# Side-chain changes in a nanobody against a DUF433 protein

The target is a DUF433 domain-containing protein from Halobacteria.

Target sequence: MAEIVKTEGVLGGKARLDGRRIAVLDIAERVLDHGRTPEHVVDQLDITLAEVYAALAYYYEHIDEMNAARERRRERDEQLRRESKAPETIEQ

Starting nanobody, numbered sequentially like the target: QVQLQESGGGLVQAGGSLRLSCVASGRSISNHLMVWFRQAPGKERKFVAAILGSRPAYAESVKGRFTISRDNAKNTVHLQMNSLKPEDTAVYYCHSIDLRRRVAYWGKGTQVTVSS

In silico complex, binder last:
Amino acid sequence: MAEIVKTEGVLGGKARLDGRRIAVLDIAERVLDHGRTPEHVVDQLDITLAEVYAALAYYYEHIDEMNAARERRRERDEQLRRESKAPETIEQ
Amino acid sequence: QVQLQESGGGLVQAGGSLRLSCVASGRSISNHLMVWFRQAPGKERKFVAAILGSRPAYAESVKGRFTISRDNAKNTVHLQMNSLKPEDTAVYYCHSIDLRRRVAYWGKGTQVTVSS
Repeated sequence: MAEIVKTEGVLGGKARLDGRRIAVLDIAERVLDHGRTPEHVVDQLDITLAEVYAALAYYYEHIDEMNAARERRRERDEQLRRESKAPETIEQ
Repeated sequence: QVQLQESGGGLVQAGGSLRLSCVASGRSISNHLMVWFRQAPGKERKFVAAILGSRPAYAESVKGRFTISRDNAKNTVHLQMNSLKPEDTAVYYCHSIDLRRRVAYWGKGTQVTVSS
């Protein structure tokens, strides 16, 4: 459904598409950061165009939340890269 | 900078029709993601319909009854609402998203009231 929900225990409570395990940020980064068309994201994630548009609209309505989510994802990705290369030196 | 002004709301009986307009000024919206939201009393804003370029999409609850369209020459987006139901009663908001510049704008809303 083209509704955005947050559910404790699903994707860590992140904003996501209702009925899916796809975060708003997953959609928004593909379009905004990687230059994918909404139609490409429809095909890539097997979702509807309404769902892509709803996620983009949520993103711009909740920009502070989305900026915080981007920062947490960036930090987690860097930590995972460090753990892959030198796992015994990374405590968290 | 974009300013949005909605019009066309009002009181209508169930089964009736209304046509909403959202006129933009300041900058062309031809490459914006244009969205209609609605907010019923005591509820959160809900996605209704959106259009990017010539590709529209709709919430399931309005599919087949509502049509979003744009007139780029008039810098305007429309929402044709047919077969209206009391459940469609809400303030309808126009929302313009410039994906490239990463900025968004809201209109002030227009009331739609559907009586039984």

Every structure and binding effect described here is computed, and none is measured.

## Ile97Pro

The starting nanobody serves as the first template. Its Ile97, in CDR3, rests against the target's Ala57 and Tyr60. Proline here is predicted to be deleterious, and the mutant cannot be placed reliably on the target. The ring probably gives up hydrophobic reach while constraining the backbone.

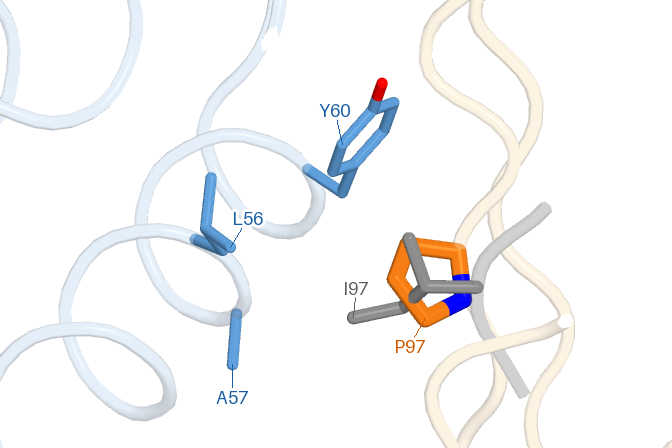
Ile97Pro overlaid on the template's pose near target Leu56, Ala57 and Tyr60, with the old side chain gray, the new one orange and target residues blue. Here and below, any dashes link polar atoms that lie close in one sampled model; the text goes by what most predictions agree on, which may be fewer bonds.

## Leu33Asn

Leu33 of CDR1 lies against Tyr53 and Leu56 of the target. With asparagine, predicted affinity falls sharply and no dependable complex emerges. The two side chains are similar in size, so the likely problem is a polar amide facing a nonpolar patch.

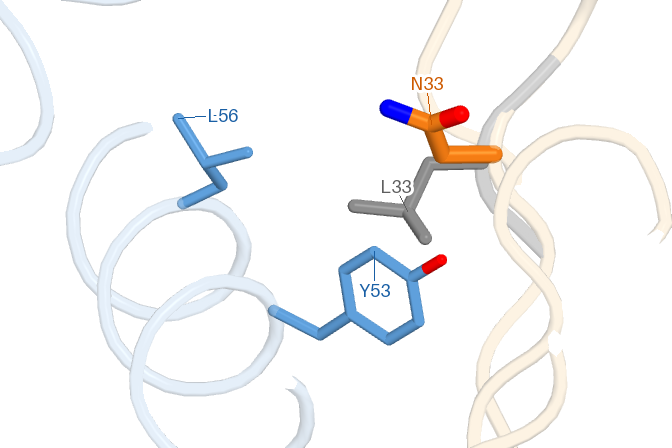
Leu33Asn overlaid on the template's pose beside target Tyr53 and Leu56.

## Leu52Asp/Arg55His

In CDR2, Leu52 contacts the target's Pro38 and Tyr53. Arg55 forms a salt bridge with target Glu39 and hydrogen-bonds through its backbone to Tyr53. The mutant is a poorer predicted binder, with an uncertain pose. Either change could be responsible: aspartate brings charge to a hydrophobic contact, and the shorter, mostly neutral histidine is a weak partner for glutamate.

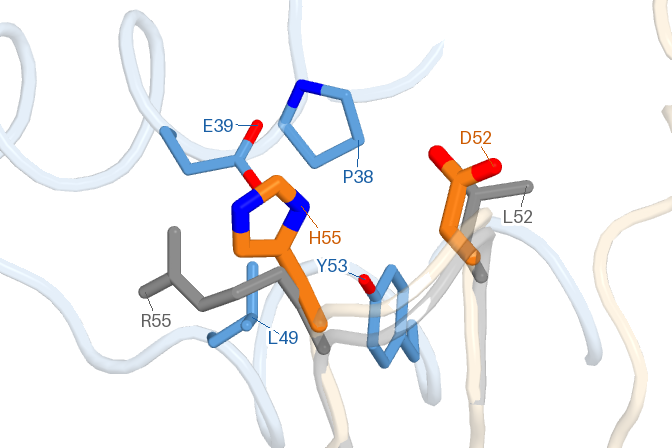
Leu52Asp/Arg55His with target Pro38, Glu39, Leu49 and Tyr53.

## Ile51Phe/Arg55His

The same histidine is now paired with phenylalanine at CDR2 position 51, where isoleucine only grazes the target's Tyr53. The calculation disfavors this pair and settles on no firm arrangement. Loss of the salt bridge to target Glu39 is again plausible, but the larger ring could also disturb the loop.

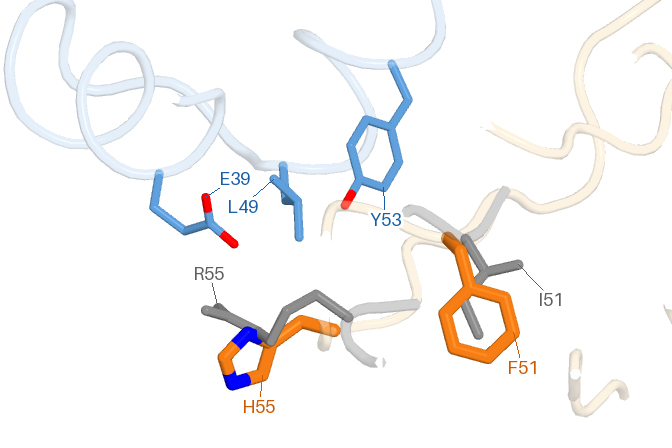
Ile51Phe/Arg55His overlaid on the template's pose near target Glu39, Leu49 and Tyr53.

## Ile51Phe/Leu99Asp

Here Ile51Phe accompanies a change at Leu99, a CDR3 residue that meets the target's Leu32. This mutant is predicted to bind far worse, and its contacts cannot be assigned. Desolvating a carboxylate against leucine would be costly, although the phenylalanine may share the blame.

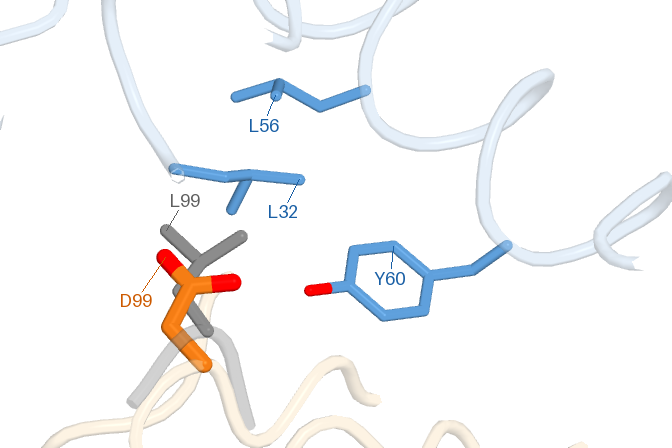
Leu99Asp overlaid on the template's pose near target Leu32, Leu56 and Tyr60.

## Ile97Phe

An aromatic ring replaces the isoleucine that sits against target Ala57 and Tyr60. The change is predicted to be strongly deleterious, leaving no credible pose. Taken with the proline mutant, this suggests a closely fitted space where shape matters as well as hydrophobicity.

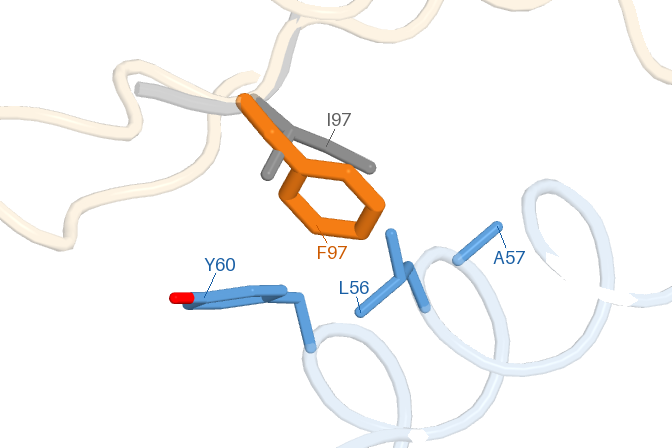
Ile97Phe overlaid on the template's pose near target Leu56, Ala57 and Tyr60.

## Leu52Arg/Arg100Ser

Arginine takes the place of the leucine facing target Pro38 and Tyr53, and serine replaces CDR3 Arg100, which has no lasting contact with the target. Predicted affinity falls, and the binding mode is unresolved. Position 52 is the likelier cause, since a long, charged side chain lands on a nonpolar surface, but the pair does not separate the effects.

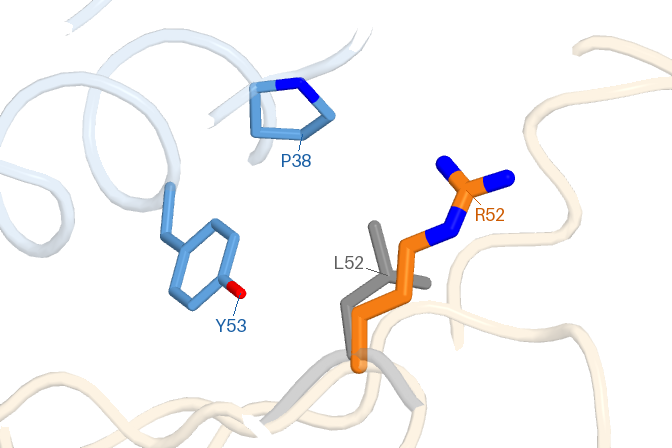
Leu52Arg overlaid on the template's pose beside target Pro38 and Tyr53.

## Ala57Leu

The binder's own Ala57, in CDR2, nestles among the target's Leu49, Ala50 and Tyr53. Leucine is disfavored by the calculation, which finds no trustworthy pose. Where a methyl group already reaches the target, extra carbons probably crowd the interface.

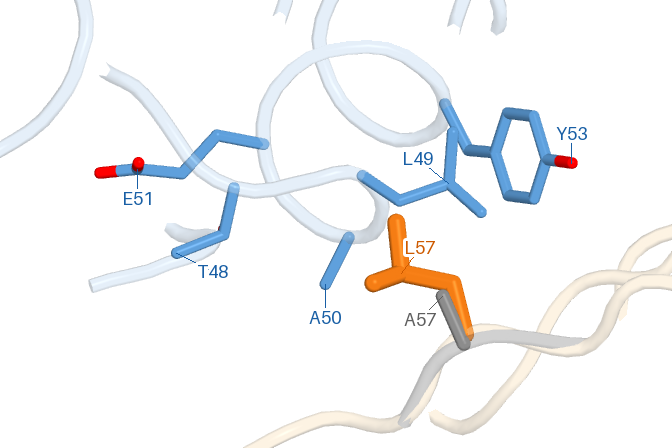
Ala57Leu overlaid on the template's pose near target Leu49, Ala50 and Tyr53.

## Pro56Leu

Pro56 of CDR2 just brushes the target's Leu49. The leucine mutant is predicted to bind worse, and its placement is doubtful. So marginal a contact explains little. Proline may instead hold the loop in a shape that presents its neighbors to the target.

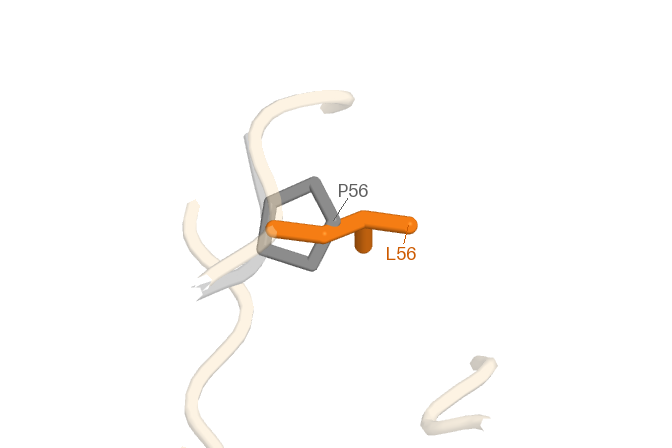
Pro56Leu, with no target residue close enough to be drawn.

## Leu52His

This time the leucine against target Pro38 and Tyr53 changes alone. Histidine makes a poorer predicted binder, without a well-defined complex. A flat, polar imidazole presumably covers these two rings less well than a branched aliphatic side chain does.

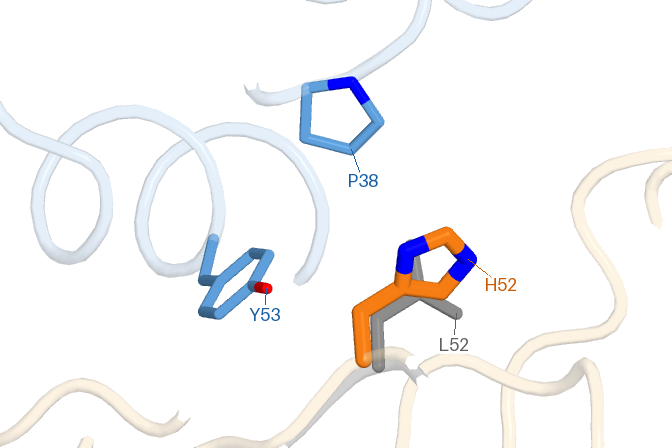
Leu52His beside target Pro38 and Tyr53.

## Ala50Ile/Leu99Val

The binder's Ala50, in CDR2, touches target Tyr53, while Leu99 reaches target Leu32. Enlarging the first and shortening the second is predicted to be deleterious, and no reliable pose results. Both sites stay hydrophobic, which points to fit: isoleucine may crowd the tyrosine, or valine may fall short of the leucine.

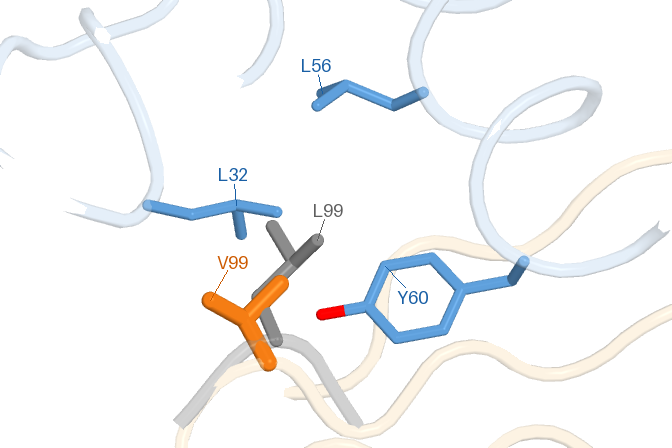
Leu99Val overlaid on the template's pose near target Leu32, Leu56 and Tyr60.

## His32Asp

His32 lies in CDR1 and makes no persistent contact with the target. With aspartate, predicted affinity rises greatly, and this mutant becomes the template. Asp32 has no steady partner either, and a salt bridge between framework Lys46 and target Glu3 disappears. The contacts therefore do not explain the gain. An indirect effect on the loop bearing Leu33 is one possibility.

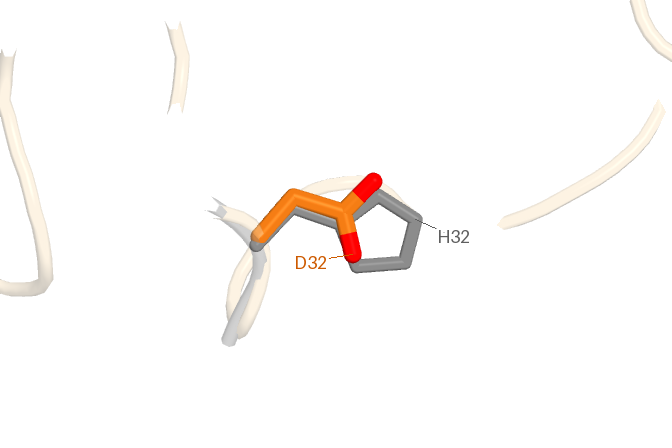
His32Asp, with no target residue close enough to be drawn.

## Val35Asn

Val35, at the end of CDR1, lightly touches the target's Ala57. Asparagine is strongly disfavored by the calculation, and the pose becomes uncertain. The small contact hardly accounts for this, but valine may support the binder's hydrophobic face in a way that an amide cannot.

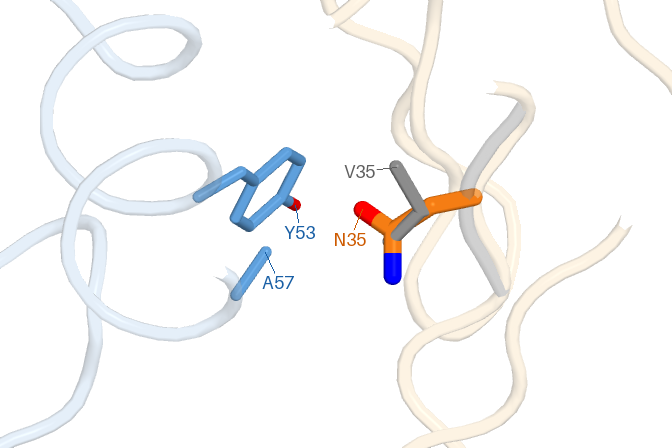
Val35Asn overlaid on the template's pose near target Tyr53 and Ala57.

## Arg55Lys/Arg100Ser

Lysine replaces the arginine that pairs with target Glu39 and bonds through its backbone to Tyr53. Arg100, which lacks a steady partner, again becomes serine. The mutant is a better predicted binder, and both changes are carried forward.

Lys55 keeps the arginine's interactions, Ser100 gains none, and the binder's Arg102 loses a hydrogen bond to the backbone of target Leu32. Unlike histidine, lysine preserves a long, positive side chain, which may be why it is accommodated. The contacts do not account for the improvement, however, and neither change can be credited alone.

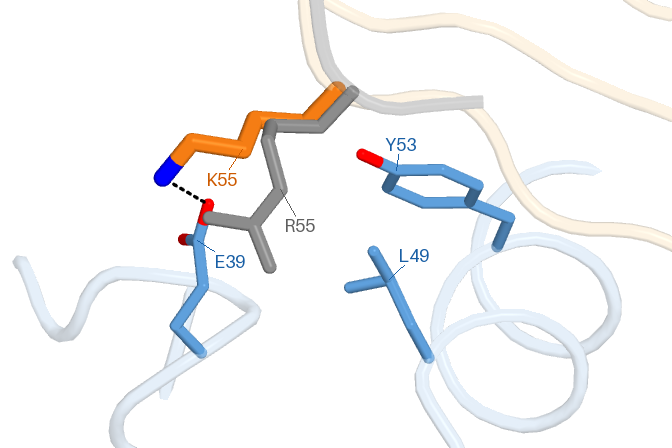
Arg55Lys with target Glu39, Leu49 and Tyr53.

## Pro56Trp

In the current template, Pro56 skims the target's Leu49 and Tyr53. Tryptophan here is predicted to bind much worse, with no convincing pose. As with leucine, a larger hydrophobic group fails to substitute for proline, consistent with a role in shaping CDR2.

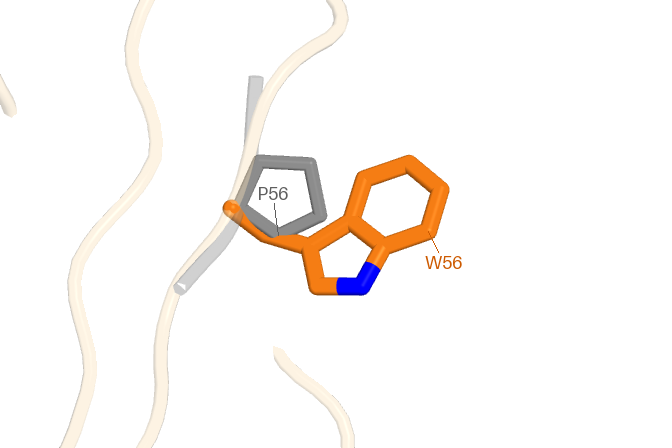
Pro56Trp, with no target residue close enough to be drawn.

## Leu52Phe/Arg102Leu

Leu52 covers target Pro38 and Tyr53. Arg102, in CDR3, forms a salt bridge with target Asp33 and leans on Tyr60, though it also lies near the like charge of target Arg70. Replacing both lowers predicted affinity steeply and leaves the complex ill-defined. Any relief of repulsion may be outweighed by the lost salt bridge, or phenylalanine may be too bulky at position 52.

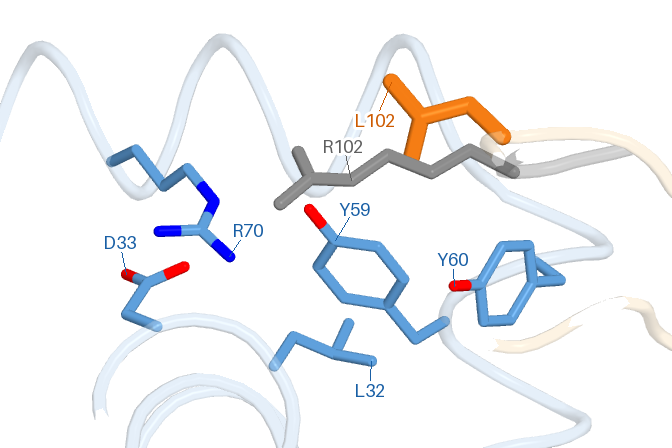
Arg102Leu with target Leu32, Asp33, Tyr59, Tyr60 and Arg70.

## Tyr58Val/Leu99Met

Tyr58 of CDR2 makes only glancing contact with target Ala50. In this template, Leu99 touches target Leu32 and Tyr60 and hydrogen-bonds to Tyr60 through its backbone. The pair of changes is predicted to be beneficial, and the mutant becomes the template.

Val58 and Met99 retain the same partners, so no new contact explains the gain. Flexible methionine may fit the nonpolar patch where charged aspartate and short valine would not, but the benefit could equally come from position 58.

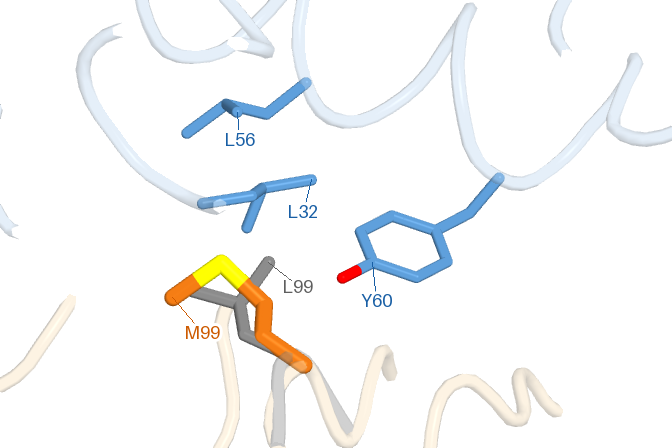
Leu99Met with target Leu32, Leu56 and Tyr60.

## The resulting design

The best design carries His32Asp/Arg55Lys/Tyr58Val/Leu99Met/Arg100Ser. It is predicted to bind far better than the starting nanobody, and its interface is modelled with confidence.

Its sequence: QVQLQESGGGLVQAGGSLRLSCVASGRSISNDLMVWFRQAPGKERKFVAAILGSKPAVAESVKGRFTISRDNAKNTVHLQMNSLKPEDTAVYYCHSIDMSRRVAYWGKGTQVTVSS

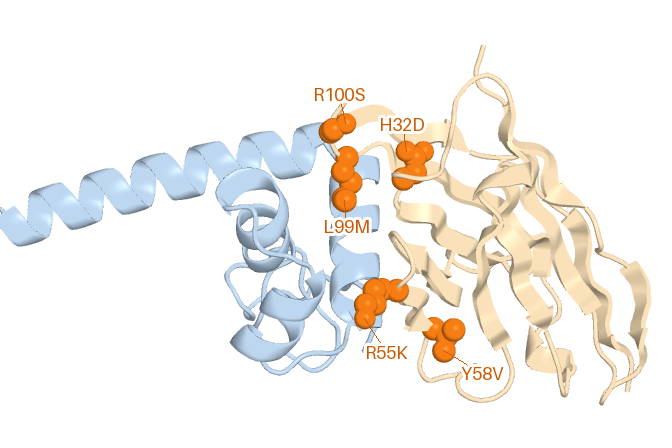
The final complex, with the target pale blue, the binder pale orange and side chains that differ from the start as orange spheres.

## What the target asks of a binder

The predictions favor close, largely hydrophobic coverage of the target helix bearing Tyr53, Leu56, Ala57 and Tyr60. The binder's Leu33, Ala50, Leu52 and Ala57 surround target Tyr53, while Ile97 and Met99 meet target Tyr60. Framework Phe37, Phe47 and Trp106 extend this surface, though none is varied here.

Size appears to matter as much as polarity. The calculation prefers leucine at binder positions 33 and 52, isoleucine at 97 and alanine at 57, with Val35 and Pro56 in probable supporting roles. Paired changes suggest, less firmly, keeping alanine at 50 and isoleucine at 51, and using leucine or methionine at 99.

At the edges, the favored designs keep positive side chains at binder positions 55 and 102. Arg102 pairs with target Asp33 in the final model, whereas Lys55 retains its backbone hydrogen bond to target Tyr53 but no longer shows the salt bridge to Glu39. Aspartate is strongly favored at binder position 32 despite having no steady contact. Ser100 and Val58 are supported only as members of pairs.

The predictions argue against polar groups on the hydrophobic face, added bulk at close contacts and replacement of the CDR2 proline. They favor preserving that face and exploring conservative or peripheral changes around it.